Tuning a minibinder against GspB

The target is a GspB C-terminal domain-containing protein from Burkholderiales genera incertae sedis, associated with type II secretion.

Target sequence: MDPAPAPTPSSKVPTLAELPDDVRRSLPSLSVSGAMYSDSPANRMLLINNRVFHEGDQPVAGLVLEEIRLKSAVFRYRGTRYAVSY

Starting binder, 91 residues: SEKMKEAVREHFKSLSEEDKQKYAGLMIMLLIMIDFIDEGKDAILIFKDKNGKVIERTDSPEGMIEVVKRVMPPTEKTKEFVRALEEAAPQ

This is the structural model for those sequences.
Amino acid sequence: MDPAPAPTPSSKVPTLAELPDDVRRSLPSLSVSGAMYSDSPANRMLLINNRVFHEGDQPVAGLVLEEIRLKSAVFRYRGTRYAVSY
Amino acid sequence: SEKMKEAVREHFKSLSEEDKQKYAGLMIMLLIMIDFIDEGKDAILIFKDKNGKVIERTDSPEGMIEVVKRVMPPTEKTKEFVRALEEAAPQ
């Protein structure tokens, strides 16, 4: 018995640089200076503007930190997903 | 170890108010990483310099100390901090 297919997320999340200029300029300005990565999601965190955030947090209103990866983090703002590399 | 965390806290207290603001995030991440190392949690610390260049990926006290050396200015105060961390590091 096959499980029901999961919704397929976009297989590619554009980097900040790959976004159209008008979209990129509309995004909140963030400084990601550090990260802690773990196979355990509870131990993942980012240092954004000298504050610690975990997956699911909103570092600023309307901006969701969706996923912390080893070399990048995925954010969503007003339906736009993008990646910030580190 | 608690000795490493105390070294971090003491160094942070010694910073100017300007430097406290600049380095607060680094100090917080060091304290968390020390706890992870002490608890045997599997985690990797990644830090960027102000130019956005990745400095270090580490799960060890040695790598953590290297991040301090590369992020903080090479003052005598920073050298004393590094020495205190090296002395407190578990072996």
């Amino acid at each position: 018995m096959d499980p029901a297919p999961a919704p397929t997320p976009s297989s590619k999340v554009p980097t900040l640089a790959e976004l159209p200029d008008d979209v990129r300029r509309s995004l909140p300005s963030l400084s990601v200076s550090g990260a802690m990565y773990s196979d355990s999601p509870a131990n993942r965190m980012l240092l954004i503007n000298n504050r610690v955030f975990h997956e699911g947090d909103q570092p600023v209103a309307g901006l969701v930190l969706e996923e912390i990866r080893l070399k990048s983090a995925v954010f969503r703002y007003r339906g736009t997903r993008y990646a910030v590399s580190y | 170890s608690e000795k490493m965390k105390e070294a971090v806290r003491e160094h942070f207290k010694s910073l100017s108010e300007e430097d406290k603001q600049k380095y607060a995030g680094l100090m917080i991440m060091l304290l968390i990483m020390i706890d992870f190392i002490d608890e045997g949690k599997d985690a990797i610390l990644i830090f960027k310099d102000k130019n956005g260049k990745v400095i270090e990926r580490t799960d060890s006290p040695e790598g953590m100390i290297e991040v301090v050396k590369r992020v903080m200015p090479p003052t005598e105060k920073t050298k004393e901090f590094v020495r205190a961390l090296e002395e407190a590091a578990p072996q």

The site centres on a target strand running from Ser33 to Tyr37. The binder lays its first strand alongside it, while its second helix covers target Met36, Met45 and Leu47. All structures and binding outcomes here are computed, not measured in a lab. Each round changes the parent, the best binder so far.

Round 1 changes Ile28 to Met, Phe36 to Leu, Ala43 to Val and Ile44 to Arg. Ile28 grazes target Asn50 and Val52, Phe36 and Ala43 share target Met36, and Ile44 pairs with target Tyr37. Would this variant bind less well?

Result: No, it is predicted to bind about as well, so the parent stays. Leu36 loses target Met36 and Met45, while Met28 packs against target Val52 and Arg44 reaches target Leu70. Gains and losses may cancel.

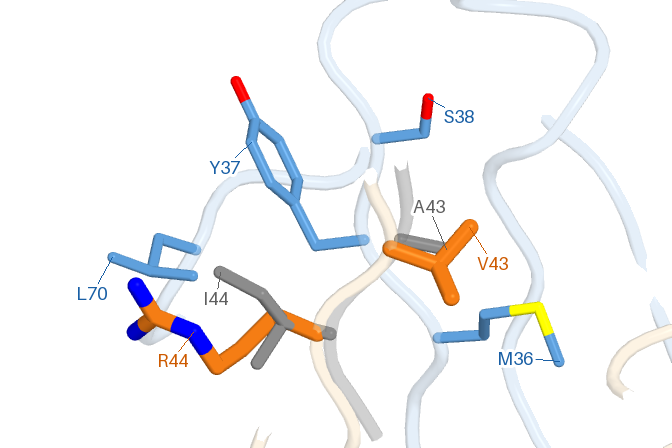
Ile44 to Arg and Ala43 to Val near target Met36, Tyr37, Ser38 and Leu70, with old side chains gray, new ones orange and target residues blue. These views use one predicted model apiece and draw its polar contacts as dashes; the description keeps to bonds found in a majority of the models.

Round 2 changes Arg57 to Gly in the second strand, where the arginine lies against target Lys71. Does affinity rise or fall?

Result: Predicted affinity rises, and this becomes the parent. Gly57 makes no lasting contact, so the benefit probably comes from separating two positive charges.

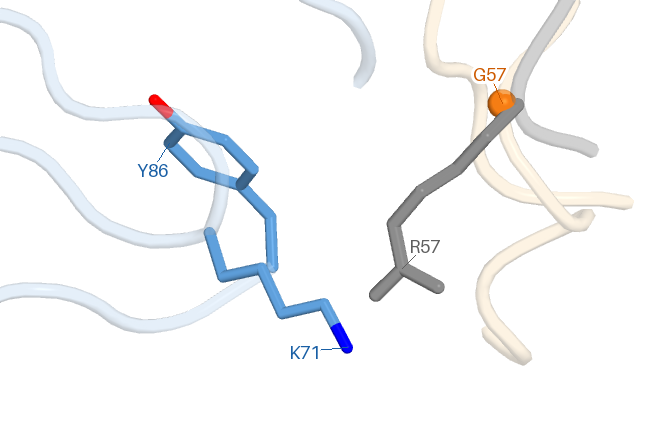
Arg57 to Gly, with target Lys71 and Tyr86.

Round 3 changes Ala24 to Gly, Lys53 to Glu, Val67 to Ile and Ala88 to Gly. Only Ala24 reaches the target, brushing its Asn50. How does the interaction change?

Result: The modelled interaction is enhanced, and all four changes carry forward. None of the new residues steadily touches the target, leaving the gain unexplained.

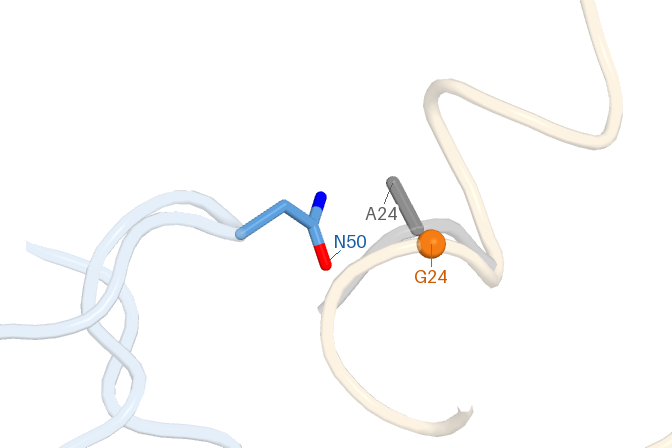
Ala24 to Gly, with target Asn50.

Round 4 changes Ala43 to Met, in the loop before the first strand. The alanine rests on target Met36. Would skipping this variant mean missing a better binder?

Result: No, predicted binding declines sharply. Met43 still touches target Met36, but the helix contacts shift, with binder Ile32 losing that residue. A long side chain may crowd this corner.

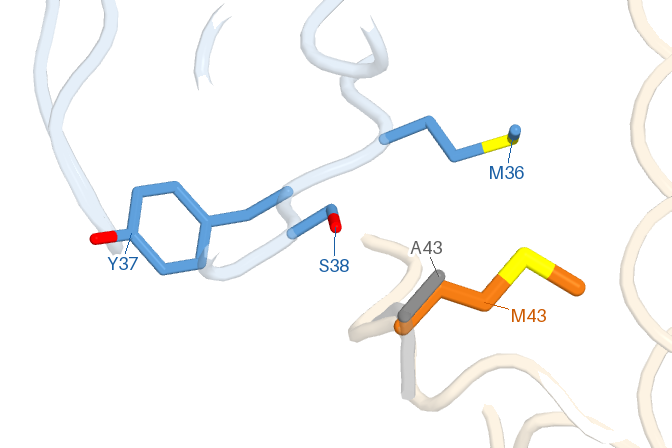
Ala43 to Met, with target Met36, Tyr37 and Ser38.

Round 5 changes Lys22 to Glu, at a helix position that only skims target Asn50. True or false: the variant no longer binds as well as the parent?

Result: False, predicted binding is about the same, and the parent stays. Glu22 is equally peripheral, which suggests that charge matters little here.

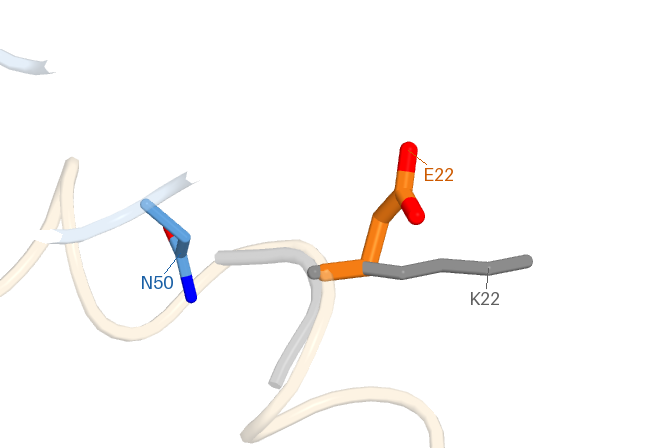
Lys22 to Glu, with target Asn50.

Round 6 changes Lys13 to Ala, Leu15 to Met, Ile28 to Thr and Ile46 to Pro. The first two have no steady contact, and Ile28 grazes target Val52. Ile46 pairs with target Ala35 and contacts target Leu70 and Tyr86. Would binding be weaker?

Result: Yes, it is predicted to be far weaker, with no reliable placement of the binder. Proline lacks the amide hydrogen used in strand pairing, making Pro46 the likeliest of four suspects.

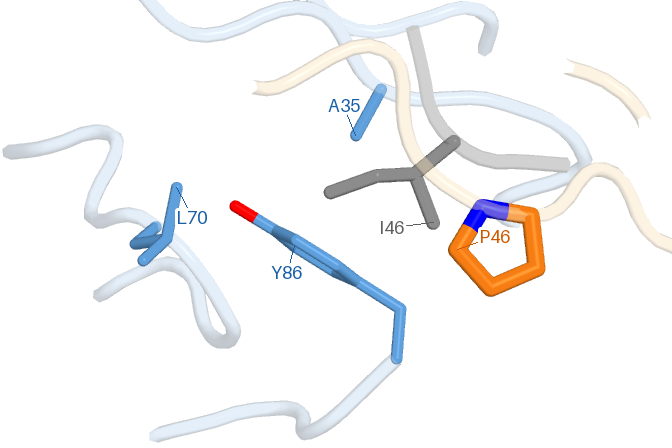
Ile46 to Pro, with target Ala35, Leu70 and Tyr86.

Round 7 changes Leu26 to Phe, Ala43 to Met and Leu45 to Val. Leu26 brushes target Leu47, and the others touch target Met36. Is affinity gained or lost?

Result: Much predicted affinity is lost. All three positions keep their partners, but binder Asp42 loses its backbone hydrogen bond to target Ser38. Met43 was costly alone and could account for the drop.

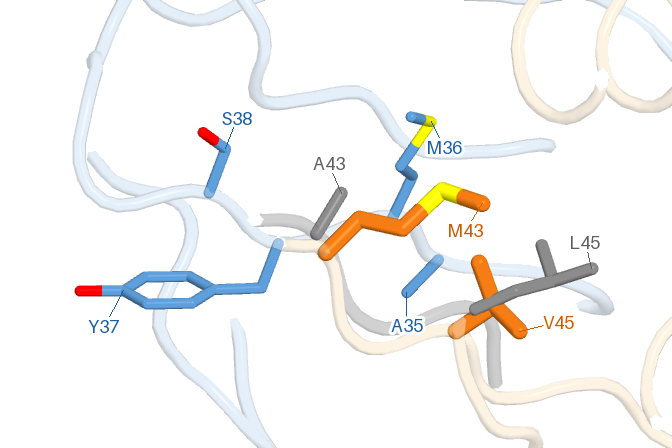
Ala43 to Met and Leu45 to Val, with target Ala35, Met36, Tyr37 and Ser38.

Round 8 changes Asp42 to Asn, Leu45 to Ala, Phe47 to Met and Lys48 to Glu. In order, the old residues meet target Ser38; Met36; Ser33, Gly34 and Leu47; and Val32, Ser33 and Tyr86. What happens to the interaction?

Result: It is greatly diminished in the model. Asn42 and Ala45 keep their contacts, but Met47 and Glu48 merely graze target Ser33. This end of the strand pairing probably loosens.

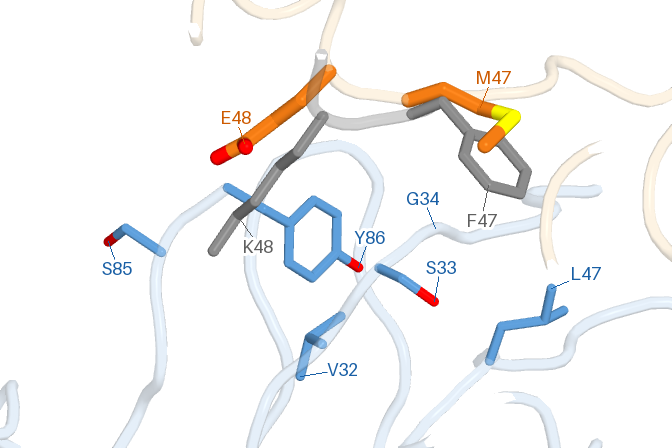
Lys48 to Glu and Phe47 to Met, with target Val32, Ser33, Gly34, Leu47, Ser85 and Tyr86.

Round 9 changes Ala43 to Gln, Ile44 to Leu, Ile46 to Ala and Lys48 to Tyr. Ala43 touches target Met36, and the others pair with target Tyr37, Ala35 and Ser33. Would passing over this variant forfeit a better binder?

Result: No, predicted binding collapses, and no dependable complex emerges. Losing two isoleucines, whose branched side chains favor strands, may contribute, though no change is isolated.

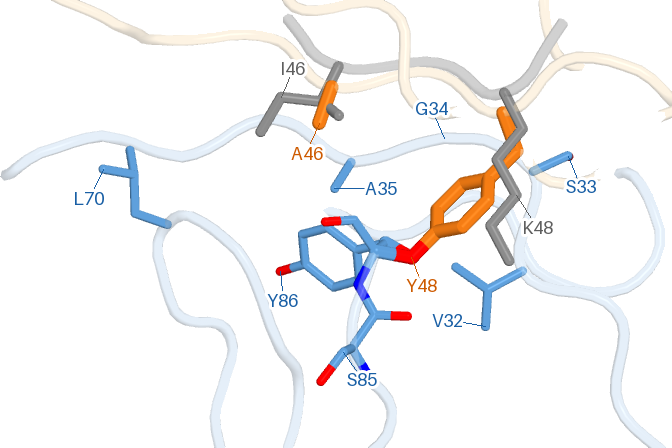
Lys48 to Tyr and Ile46 to Ala, with target Val32, Ser33, Gly34, Ala35, Leu70, Ser85 and Tyr86.

Round 10 changes Lys41 to Val, Ile44 to Leu and Phe47 to Pro. Lys41 skims target Asn43, Ile44 meets target Tyr37 and Leu70, and Phe47 covers target Ser33, Gly34 and Leu47. True or false: binding falls below the parent's?

Result: True, and the predicted fall is large. Leu44 keeps its backbone pairing but loses target Leu70. Pro47 gives up the aromatic packing and may also distort the strand.

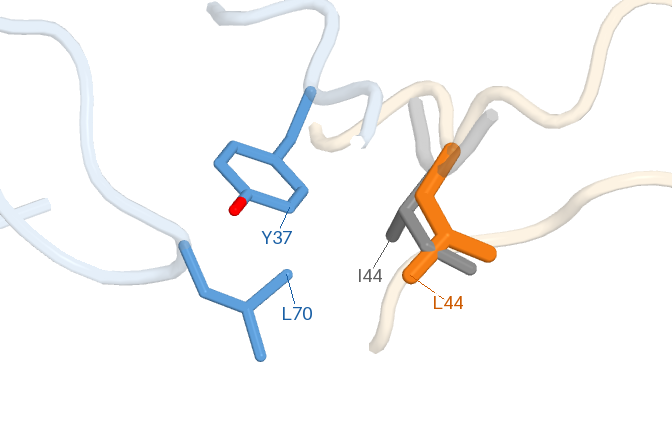
Ile44 to Leu, with target Tyr37 and Leu70.

Round 11 changes Ala43 to Arg, again beside target Met36. Would this variant bind less well?

Result: Yes, far less well in the prediction. Arg43 additionally reaches target Ser38 and Asn43, but binder Met29 loses target Ala35 and Met36. As with methionine, length seems to disturb the neighbouring helix.

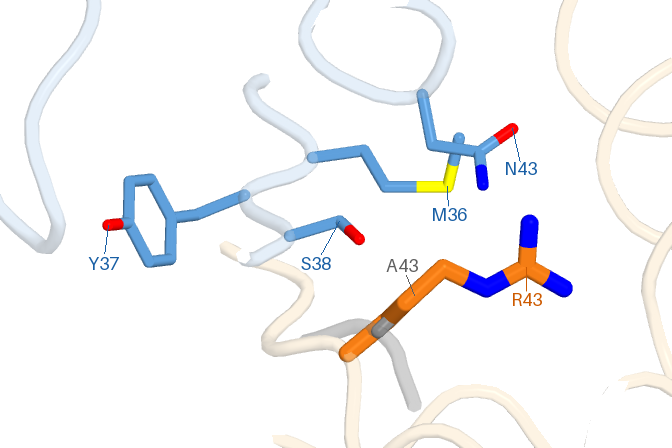
Ala43 to Arg, with target Met36, Tyr37, Ser38 and Asn43.

Round 12 changes Gln21 to Arg, Ala43 to Ile and Asp59 to Leu. Gln21 hydrogen-bonds to target Asn50, Ala43 touches target Met36, and Asp59 has no steady partner. Does affinity go up or down?

Result: Predicted affinity goes up, giving a new parent. Ile43 packs against target Met36, perhaps fitting because it is compact and branched, though the three changes share the credit. Binder Gly25 takes over the bond to target Asn50, but that also happened in rounds 4 and 11, so it cannot alone explain the gain.

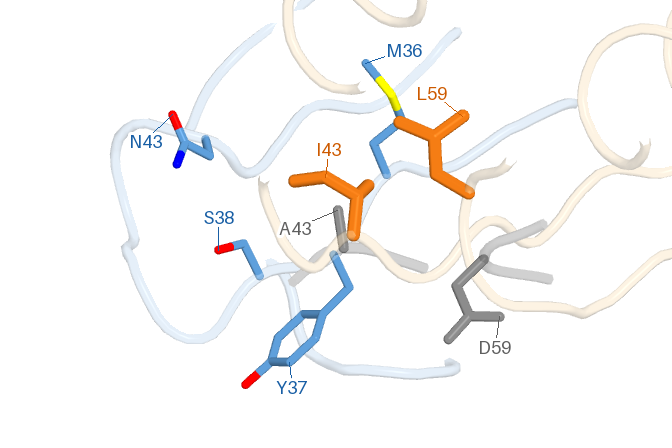
Ala43 to Ile and Asp59 to Leu, with target Met36, Tyr37, Ser38 and Asn43.

Round 13 changes Leu26 to Gln, Asp42 to Glu, Ile43 to Leu and Ile46 to Arg. Leu26 brushes target Leu47, Asp42 skims target Tyr37 and Ser38, and Ile43 touches target Met36. Ile46 packs against target Leu70, Lys71 and Tyr86. How is the interaction altered?

Result: The computed interaction is diminished. Leu43 gains contacts, but Arg46 loses target Leu70 and brings positive charge near target Lys71, whose salt bridge to binder Glu56 disappears. Repulsion is a plausible cause.

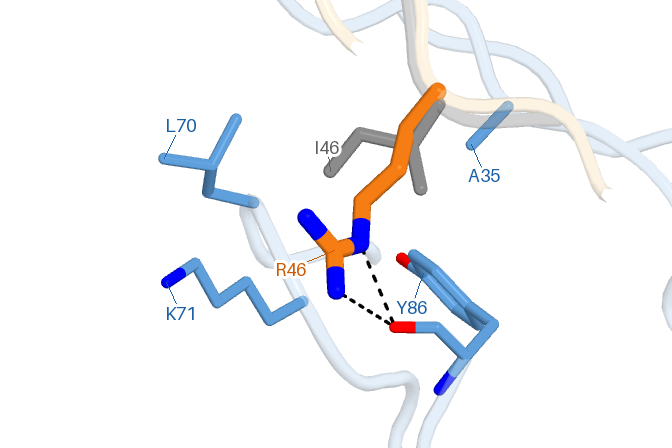
Ile46 to Arg, with target Ala35, Leu70, Lys71 and Tyr86.

Round 14 changes Lys22 to Gln, Ile46 to Phe, Phe47 to Ser and Glu56 to Tyr. Lys22 skims target Asn50, Phe47 covers target Gly34, and Ile46 and Glu56 both meet target Lys71. Would leaving this variant out mean losing a better binder?

Result: No, predicted binding declines. Phe46 loses target Leu70 and Lys71, Ser47 hardly reaches the target, and Tyr56 replaces the salt bridge with packing. Any of these could contribute.

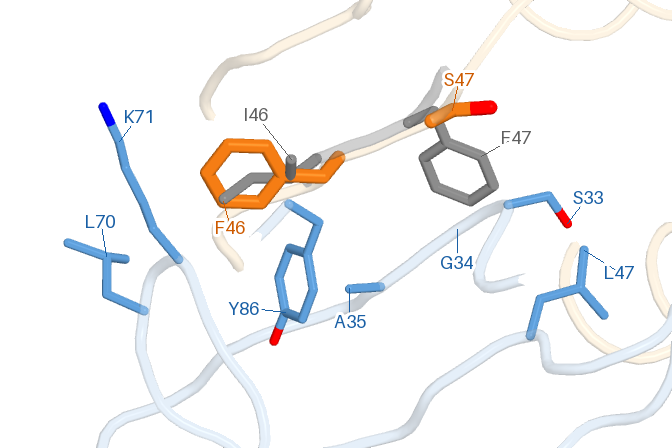
Ile46 to Phe and Phe47 to Ser, with target Ser33, Gly34, Ala35, Leu47, Leu70, Lys71 and Tyr86.

Round 15 changes Leu26 to Tyr, Lys41 to Ile and Glu56 to Asn. The first two graze target Leu47 and Asn43 respectively, while Glu56 bridges to target Lys71. True or false: the variant binds less well?

Result: True, according to the model. Tyr26 packs against target Leu47, but neutral Asn56 loses contact. The missing salt bridge probably outweighs the added packing.

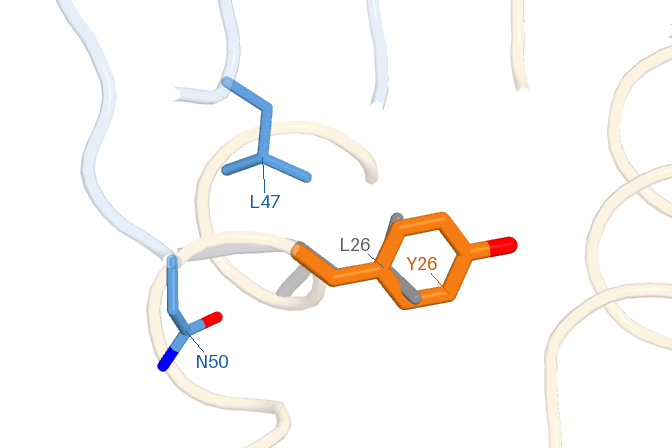
Leu26 to Tyr, with target Leu47 and Asn50.

Round 16 changes Arg21 to Gln, Gly25 to Thr and Phe36 to Lys. Arg21 skims target Asn50, Gly25 bonds to its backbone, and Phe36 covers target Met36, Asn43 and Met45. Would binding be weaker?

Result: Yes, it is predicted to be much weaker. All three new residues form hydrogen bonds, but Lys36 abandons both target methionines. Leucine lost those contacts in round 1 without a net penalty, so lysine's charge or threonine's added bulk may matter more.

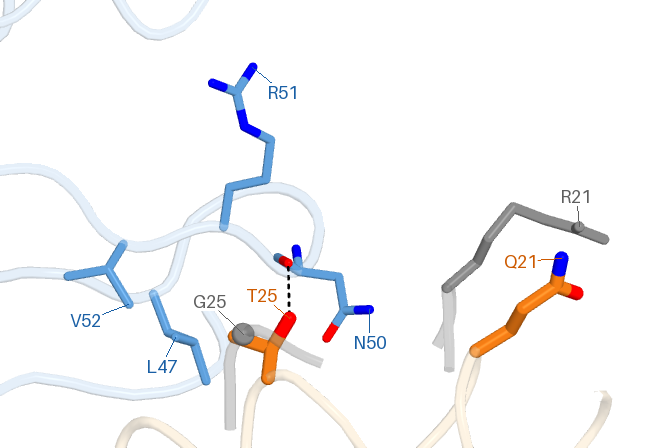
Gly25 to Thr and Arg21 to Gln, with target Leu47, Asn50, Arg51 and Val52.

The best design is the round 12 variant, which also carries the changes from rounds 2 and 3. It is predicted to bind far better than the start, with a confidently modelled interface.

Final sequence: SEKMKEAVREHFKSLSEEDKRKYGGLMIMLLIMIDFIDEGKDIILIFKDKNGEVIEGTLSPEGMIEIVKRVMPPTEKTKEFVRALEEGAPQ

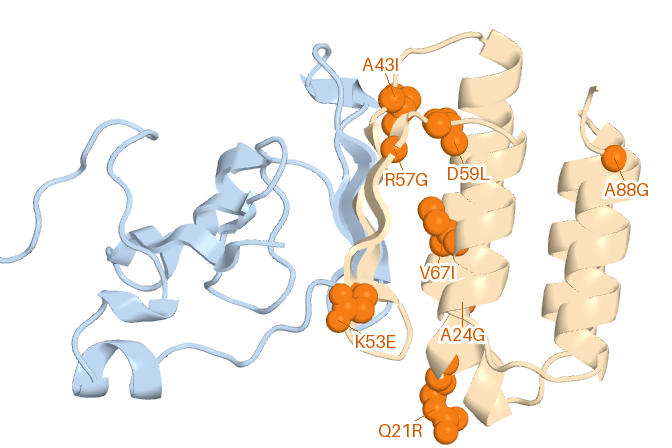
The final complex, with the target pale blue, the binder pale orange and side chains that differ from the start as orange spheres.

The predictions favor an intact binder strand, with Ile44, Ile46 and Lys48 pairing to target Tyr37, Ala35 and Ser33, and aromatic Phe47 over target Gly34. Hydrophobic Met29, Ile32, Met33, Phe36 and Leu45 surround target Met36, while Ile28 meets target Val52 and tiny Gly25 sits against target Asn50. Binder position 43 appears to suit alanine, valine or isoleucine, and acidic Glu56 complements target Lys71.

They disfavor long side chains at binder position 43 and positive charge near target Lys71, both supported by single changes. Proline in the pairing strand and lysine at binder position 36 also look unfavorable, though these appear only alongside other changes.